Designing a minibinder against an Actinomycetaceae GyrI-like protein

The chemical problem at this site is that a binder has to cover aromatic and other nonpolar side chains on a surface crowded with arginines. Nonpolar groups benefit from being taken out of water, while charged groups pay for it. The target was a GyrI-like small molecule binding domain-containing protein from Actinomycetaceae, possibly just one domain of it, and the binder was a 94-residue minibinder.

Target sequence: MGFLRAEFGCTRYYEYQVGVGPEEAVRRAAAFWHALDCEVADYNMDSRLRELGYTGTEVLGGGGSEATFQNDLLELLPLGLVLLFSRKIRLSNPGPFQVGIAAPLDGPYPDRTTLVCFHATWIVHEKGFISPREYTELQMIALGEELGRQGVLLENPHRFTQRTLPRDNPLRVFNWYRIRRAAVEGS

Starting binder: MSDEDELVTEKEIADLRKQLPDLSEDVARDLLLDAKFNSGGGPITPMSFIFAAFEVFGIDPDDSDSPEKIEDLKKILKGNPELLAMLEEFVKML

Structure prediction before any mutation:
């Protein structure tokens, strides 16, 4: 159940209401992922996001030597399914991933920030690897718990989908990909 | 954006809308773009298209409104039996 639901469906966004400014919210989220051995991207997404009213970055993780086990069963699902579930393997050896981290600069509430994290990896880039999607979703839940322990989480986190975002919003997955691509090429 | 223009042509959009007439031009463009990315530069498959449809229409199986969104998608896909069959297979696995 968890594996199939993590692989099927749309990108899941986690929204956190955080009692600090937007740059500090992004920094705390990036630090959380860094503590999980993720690398904060060295290409400058932030300057492009600021032109669009956001601050943010992404983190890169997963892809250890044992993560190369292929996850080709998704291509065979319509032909008959062999259920392969090793949750411990998926959670200890996720394939390569990026998680987007962003917050609007000018929110409706000056004393809180709407922080968003989402799985920003395109599914085609996950072929040949153990799927990272369940791992990243569980860690986005754990980020909410960490912000709560820090005393800055103002509400329970909220999950949403891309449909609630305007088509030109930078957090839509394809727009985020274009911003990443431009930032990489510009560095 | 120039990258969208390179990946999806006006002819492809028109051809899709002829087969699936309930799609607006903008939605058809988004579907084709996502499906091409899901196929990694290869031909769009029924599977890559259905993943694109879930993304574009914001269908999250964990949401209570997903059955309604899936029924709406079935209506859109009436013109393509292969895509409709793939959607039915996805739904069985949920």
């Amino acid at each position: 159940m968890g594996f199939l639901r993590a692989e099927f469906g749309c990108t899941r966004y986690y929204e956190y209401q955080v009692g600090v400014g937007p740059e500090e919210a992004v920094r705390r989220a990036a630090a959380f992922w860094h503590a999980l051995d993720c690398e904060v991207a060295d290409y400058n997404m932030d300057s492009r996001l600021r032109e669009l009213g956001y601050t943010g970055t992404e983190v890169l993780g997963g892809g250890g030597s044992e993560a190369t086990f292929q996850n080709d069963l998704l291509e065979l699902l319509p032909l008959g399914l062999v259920l392969l579930f090793s949750r411990k393997i998926r959670l200890s050896n996720p394939g390569p991933f990026q998680v987007g981290i962003a917050a609007p600069l000018d929110g409706p509430y000056p004393d809180r920030t709407t922080l968003v994290c989402f799985h920003a990896t395109w599914i085609v880039h996950e072929k040949g690897f153990i799927s990272p999607r369940e791992y990243t979703e569980l860690q986005m839940i754990a980020l909410g718990e960490e912000l709560g322990r820090q005393g800055v989480l103002l509400e329970n986190p909220h999950r949403f989908t891309q449909r609630t975002l305007p088509r030109d919003n930078p957090l839509r997955v394809f727009n985020w990909y274009r911003i990443r691509r431009a930032a990489v090429e510009g560095s | 954006m120039s990258d969208e223009d390179e990946l999806v042509t006006e002819k492809e959009i028109a051809d899709l809308r002829k087969q699936l007439p309930d799609l607006s031009e903008d939605v058809a463009r988004d579907l084709l773009l996502d499906a091409k990315f899901n196929s990694g530069g290869g031909p769009i498959t029924p599977m890559s298209f259905i993943f694109a449809a879930f993304e574009v229409f914001g269908i999250d199986p964990d949401d209570s409104d997903s059955p309604e969104k899936i029924e709406d998608l079935k209506k859109i896909l009436k013109g393509n039996p292969e895509l409709l069959a793939m959607l039915e297979e996805f739904v069985k696995m949920l």

All structures here were modeled, and the binding outcomes were predicted from them rather than measured. Each round made substitutions in the template, meaning the best design up to that point, and was compared with it.

1. The L33Q plus D62S variant was predicted to bind the target better. In the binder's second helix, Gln33 lay against target Phe174 as Leu33 had. In a binder loop, Asp62 had formed salt bridges with target Arg5 and Arg159, which Ser62 only grazed, and binder Glu4 also lost its salt bridge to target Arg178. These contacts do not explain the gain, and neither substitution can be credited alone. Both were carried forward.

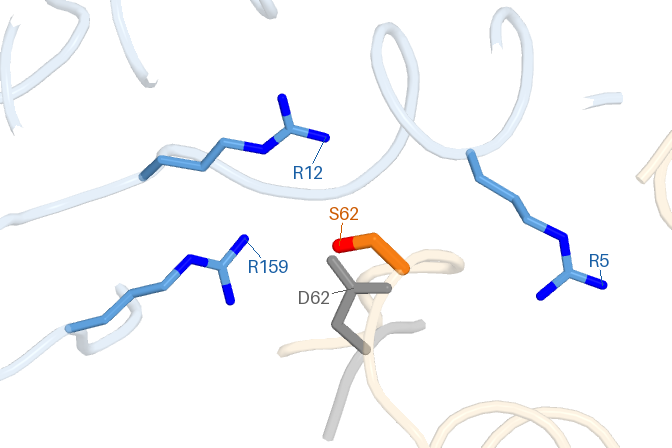
D62S beside target Arg5, Arg12 and Arg159, with the old side chain gray, the new one orange and target residues blue. These views use one predicted model apiece and draw its polar contacts as dashes; a bond that most other predictions lack is treated as absent in the text.

2. What E55Q produced in the prediction was far weaker binding. Glu55, in the binder's third helix, had nestled against target Cys10, Thr11 and Gln162, hydrogen bonding to Gln162 and to both the backbone and side chain of Thr11. With glutamine, the binder could not be placed reliably. The two residues are nearly the same size, which suggests that the site needed the charge or the paired acceptor oxygens of a carboxylate. The template stood.

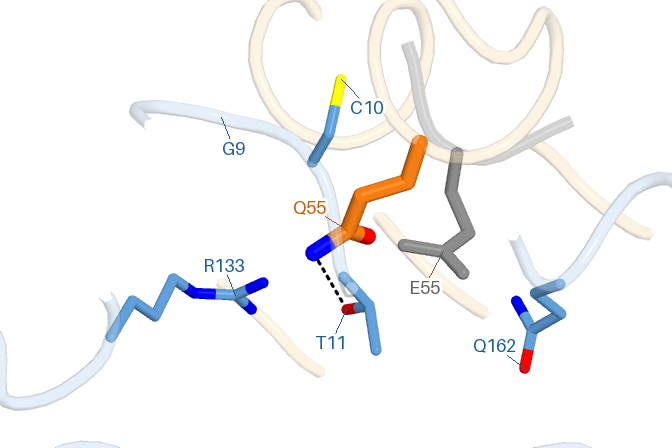
E55Q with target Cys10, Thr11 and Gln162.

3. When the binder took on D30P, its modeled engagement with the target was badly impaired. Asp30 in the second helix had formed a salt bridge with target Arg167, and the variant gave no trustworthy complex. Proline removes that charge and also lacks the backbone NH that a helix relies on, so either effect could have been responsible. Asp30 stayed.

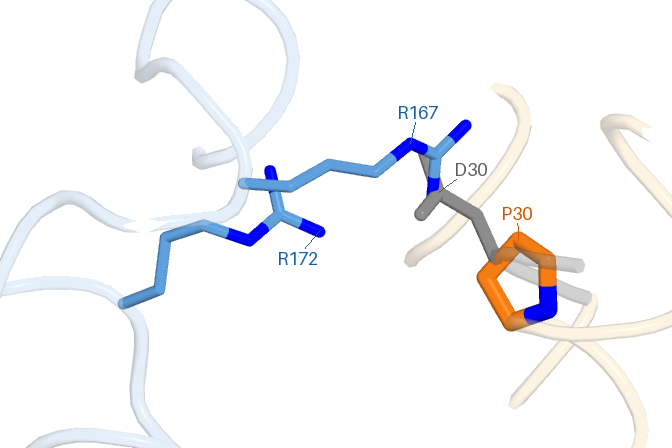
D30P with target Arg167 and Arg172.

4. The N38F variant gained predicted affinity. Asn38 in the binder's second helix had hardly reached target Trp122, whereas Phe38 rested against it, plausibly burying more nonpolar surface. Elsewhere, binder Asp26 picked up a salt bridge and a backbone hydrogen bond to target Arg167, and binder Glu55 reached target Val173, although binder Phe51 left target Phe8. This variant became the template.

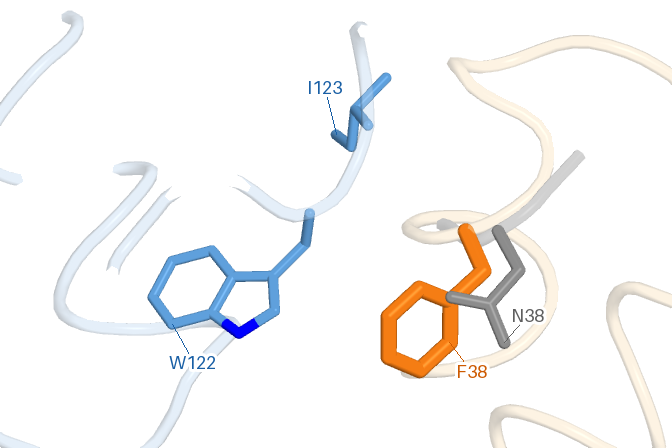
N38F with target Trp122 and Ile123.

5. The E55Y variant was expected to bind far worse. Binder Glu55 had been fitted among target Cys10, Thr11, Gln162 and Val173, with its hydrogen bonds to Thr11 intact, and no dependable arrangement emerged for tyrosine. A bulky neutral ring with a hydroxyl probably could not reproduce the bonding of the carboxylate. The substitution was dropped.

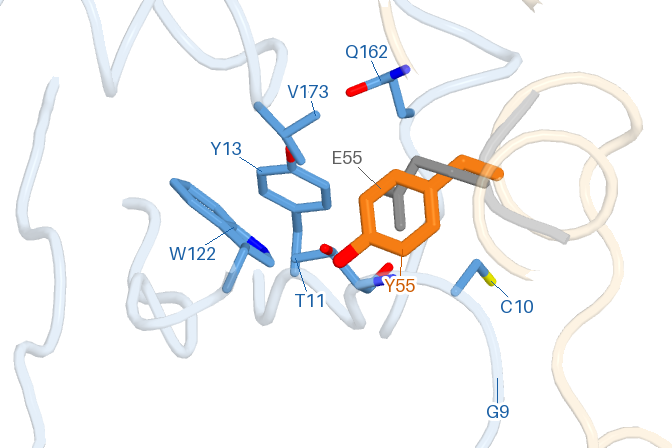
E55Y laid onto the earlier design's pose, among target Cys10, Thr11, Tyr13, Gln162 and Val173.

6. Q33E produced much weaker computed binding. Binder Gln33 had lain on target Phe174, but Glu33 paired with target Arg167 instead. Binder Asp26 lost its salt bridge and backbone hydrogen bond to that arginine, and the positive binder Arg29 ended up close to it. The new acid seems to have competed for a partner that was already engaged, while giving up the aromatic contact. The template kept Gln33.

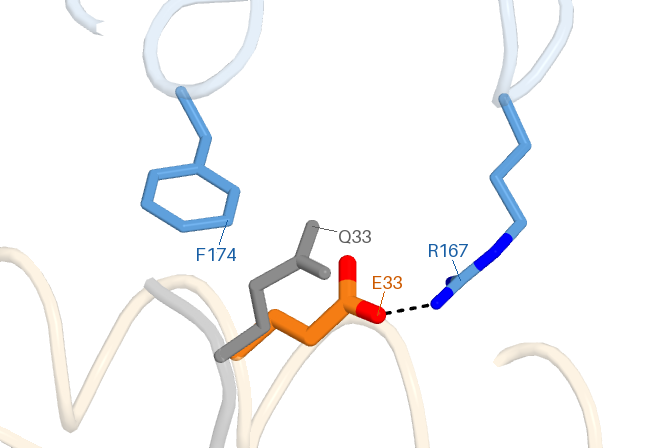
Q33E with target Arg167 and Phe174.

7. With D60L, the binder's predicted engagement was roughly preserved. Its loop residue Asp60 had formed salt bridges with target Arg12 and Arg159, while Leu60 leaned on target Cys10, Arg12 and Thr161. Binder Phe51 and Leu94 gained contact with target Phe8 and Leu4, respectively, and binder Ser62 lost a hydrogen bond to target Arg159. Added packing may have offset the lost polar interactions. With no clear gain, Asp60 was retained.

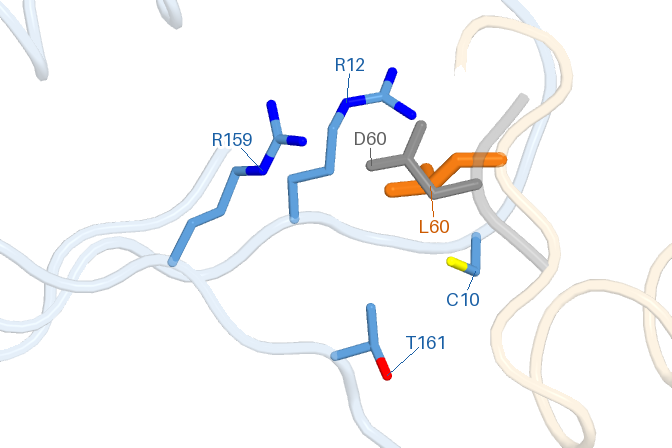
D60L with target Cys10, Arg12, Arg159 and Thr161.

8. The F37N variant lost a great deal of modeled affinity. From the binder's second helix, Phe37 had spanned a hydrophobic patch made of target Trp122, Ile123, Val173, Phe174 and Tyr177. Asn37 reached only Trp122 and Phe174. A small polar amide was presumably a poor cover for this surface, and a new hydrogen bond from binder Glu6 to target Tyr177 did not make up the difference. Phe37 stayed.

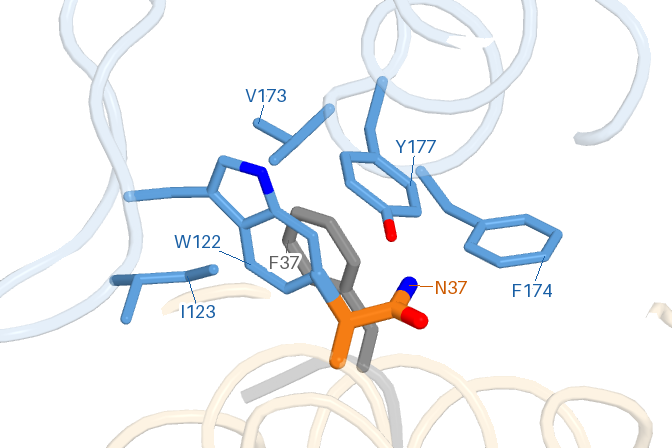
F37N with target Trp122, Ile123, Val173, Phe174 and Tyr177.

9. The G58W variant bound far worse, according to the prediction. Gly58, in the loop after the binder's third helix, had only brushed target Cys10, Thr161 and Arg163. Trp58 pressed against Arg163, but the binder shifted on the target. Binder Phe37 came off target Trp122, and binder Asp30 lost a salt bridge to target Arg172. Glycine may have been providing clearance, or a backbone turn that other residues adopt poorly. The template was unchanged.

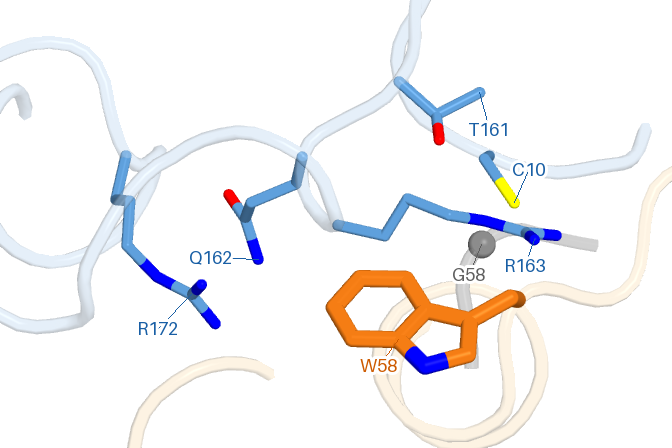
G58W with target Cys10, Thr161, Arg163 and Arg172.

10. What E55S produced was far weaker predicted binding. The model found no reliable placement for the variant, so there were no new contacts to set against the hydrogen bonds between binder Glu55 and target Thr11. Serine can hydrogen bond, but it is short and neutral. Its failure suggests that excess bulk was not the only way to spoil this position, and glutamate was kept.

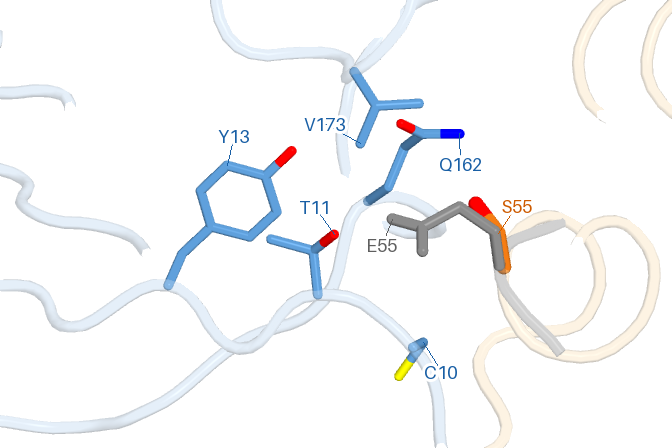
E55S laid onto the earlier design's pose, near target Cys10, Thr11, Gln162 and Val173.

11. When the binder took on L7I and G58M together, its computed engagement was severely impaired. Binder loop residue Leu7 had made no consistent contact with the target, Gly58 had made only glancing ones, and the variant's position on the target was uncertain. Round 9 makes methionine the likelier culprit, but the pair was not separated, and L7I could have affected the binder's own fold. Neither was kept.

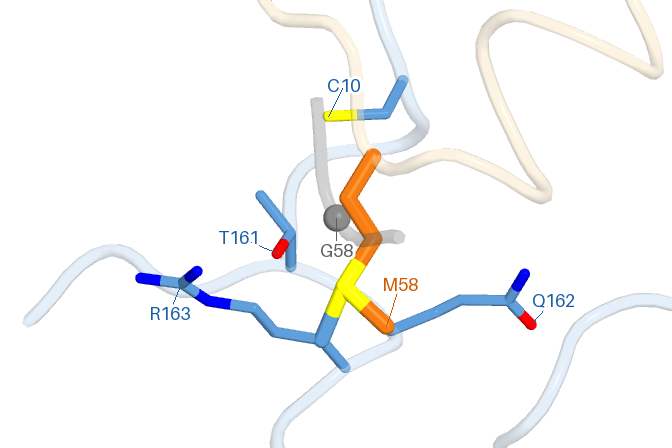
G58M with target Cys10, Thr161, Gln162 and Arg163.

12. The E55R variant suffered a large loss of predicted affinity. It gave no credible complex. Arginine replaced the binder's hydrogen bond acceptor at target Thr11 with a long, positive donor, facing a surface already rich in positive charge. Taken with glutamine, tyrosine and serine, this pointed to a specific need for the carboxylate. Glu55 remained.

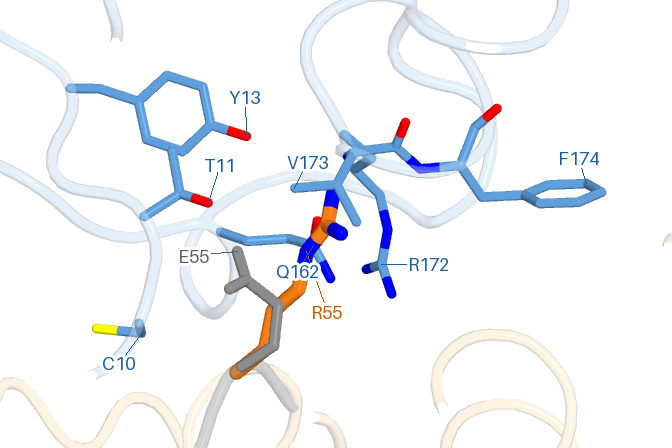
E55R laid onto the earlier design's pose, near target Thr11, Gln162, Arg172 and Val173.

13. The G58D variant was modeled as binding far worse. Unlike glycine, binder Asp58 sat against target Thr161 and hydrogen bonded to it, but the binder moved again. Binder Asp26 lost its salt bridge to target Arg167, and binder Pro61 its backbone hydrogen bond to target Arg5. Even a charge suited to the nearby arginines did not help, which fits a constraint of space or backbone shape. Gly58 stayed.

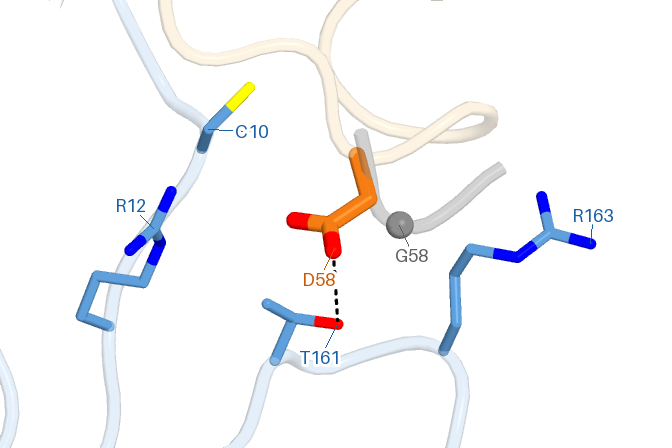
G58D with target Cys10, Arg12, Thr161 and Arg163.

14. V27D produced tighter predicted binding. Val27 in the binder's second helix had had no lasting contact with the target, whereas Asp27 formed a salt bridge with target Arg163. The positive binder Lys69 also ceased to sit near that arginine, and binder Phe51 regained target Phe8, though binder Arg29 drew near the like charge of target Arg167. In contrast to Glu33, this acid probably helped by serving an arginine that still lacked a partner. The variant became the template.

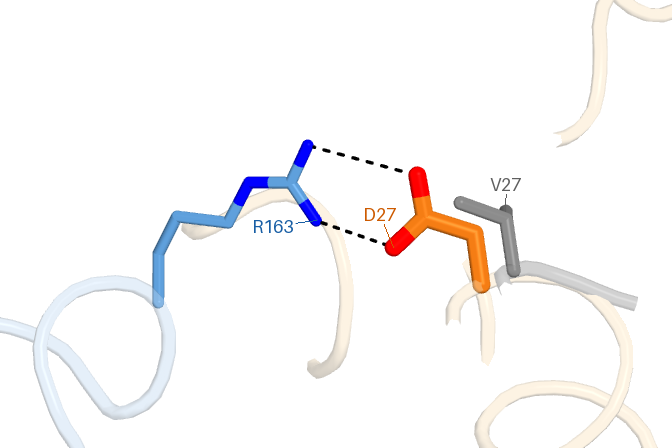
V27D with target Arg163.

15. With G58R, the binder's expected engagement was greatly impaired. Binder Arg58 lay against target Arg163, which glycine had only skimmed. Farther off, binder Asp3 and Glu6 lost their salt bridges to target Arg181 and Arg178, respectively. Charge repulsion may have contributed, but neutral and acidic replacements had also fared badly, so the loss of glycine itself is the simpler explanation. The template stood.

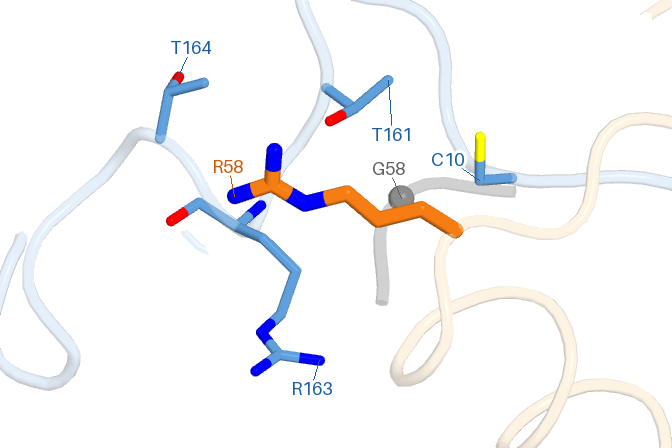
G58R with target Cys10, Thr161, Arg163 and Thr164.

16. The D34Y variant kept about the same predicted affinity. In the binder's second helix, Tyr34 hydrogen bonded to target Gln162 as Asp34 had. It also settled against target Gln162, Val173 and Phe174 and hydrogen bonded to the Phe174 backbone. However, binder Phe38 came away from target Trp122, so the gains and losses may have canceled. Asp34 was retained.

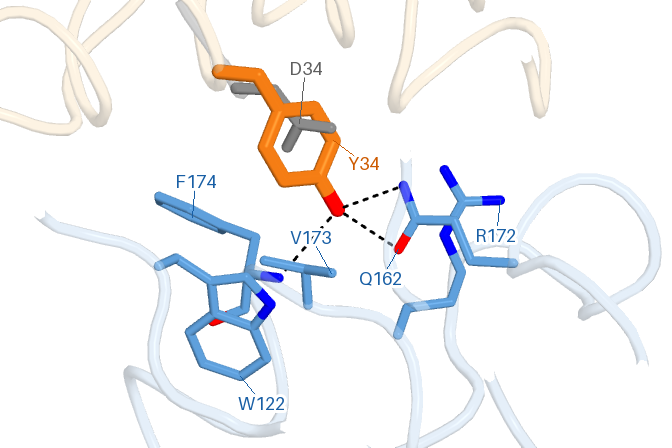
D34Y with target Trp122, Gln162, Val173 and Phe174.

17. The F57Y variant was predicted to bind about equally well. Phe57 in the binder's third helix had rested on target Arg163, and Tyr57 did likewise, while binder Ser62 gained a hydrogen bond to target Arg12. The shared ring apparently supplied the contact, with little added by the hydroxyl. The template kept Phe57.

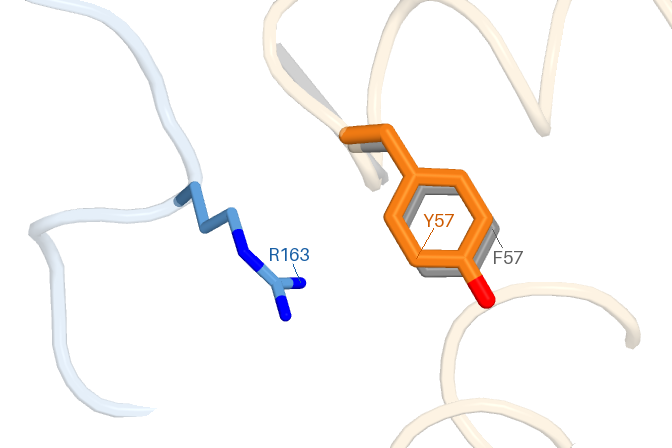
F57Y with target Arg163.

The best design overall was the template from round 14, carrying V27D, L33Q, N38F and D62S. It was predicted to bind far better than the starting binder, and its interface was modeled with confidence.

Final binder: MSDEDELVTEKEIADLRKQLPDLSEDDARDLLQDAKFFSGGGPITPMSFIFAAFEVFGIDPSDSDSPEKIEDLKKILKGNPELLAMLEEFVKML

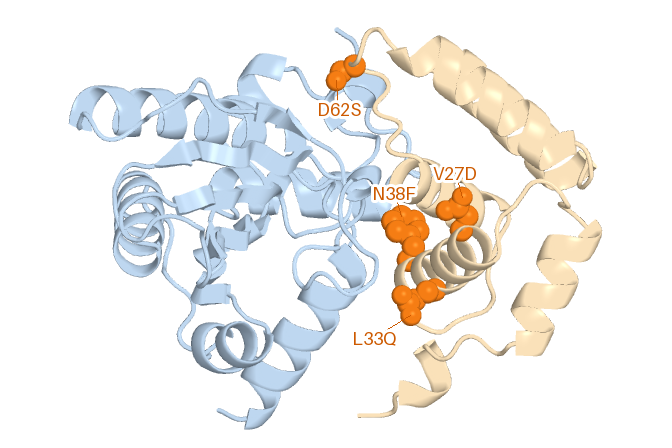
The whole final complex, with the target pale blue, the binder pale orange and the side chains that differ from the start as orange spheres.

For this target, the predictions most strongly favor keeping three binder features: glutamate at 55 to hydrogen bond with target Thr11, phenylalanine at 37 to cover the patch around target Trp122, Phe174 and Tyr177, and glycine at 58 where the loop passes the target. They also favor another aromatic ring at 38 against target Trp122, and aspartates at 27 and 30, the first facing target Arg163 and the second target Arg167 and Arg172. The evidence at 30 is less clean, since only proline was tried there. Neutral glutamine at 33 and serine at 62 were favored as a pair. Binder Phe51, Phe54 and Phe90 gathered around target Phe8 in the final model, but were never varied.

The predictions leave room for tyrosine at binder positions 34 or 57 and for leucine at 60, without a clear benefit from any of them. They argue against replacing Glu55 or Gly58, putting a small polar residue at 37, placing proline at 30, or adding an acid at 33. On this arginine-rich surface, they favor extra negative charge where it can reach an unpaired arginine without disturbing the rest of the fit.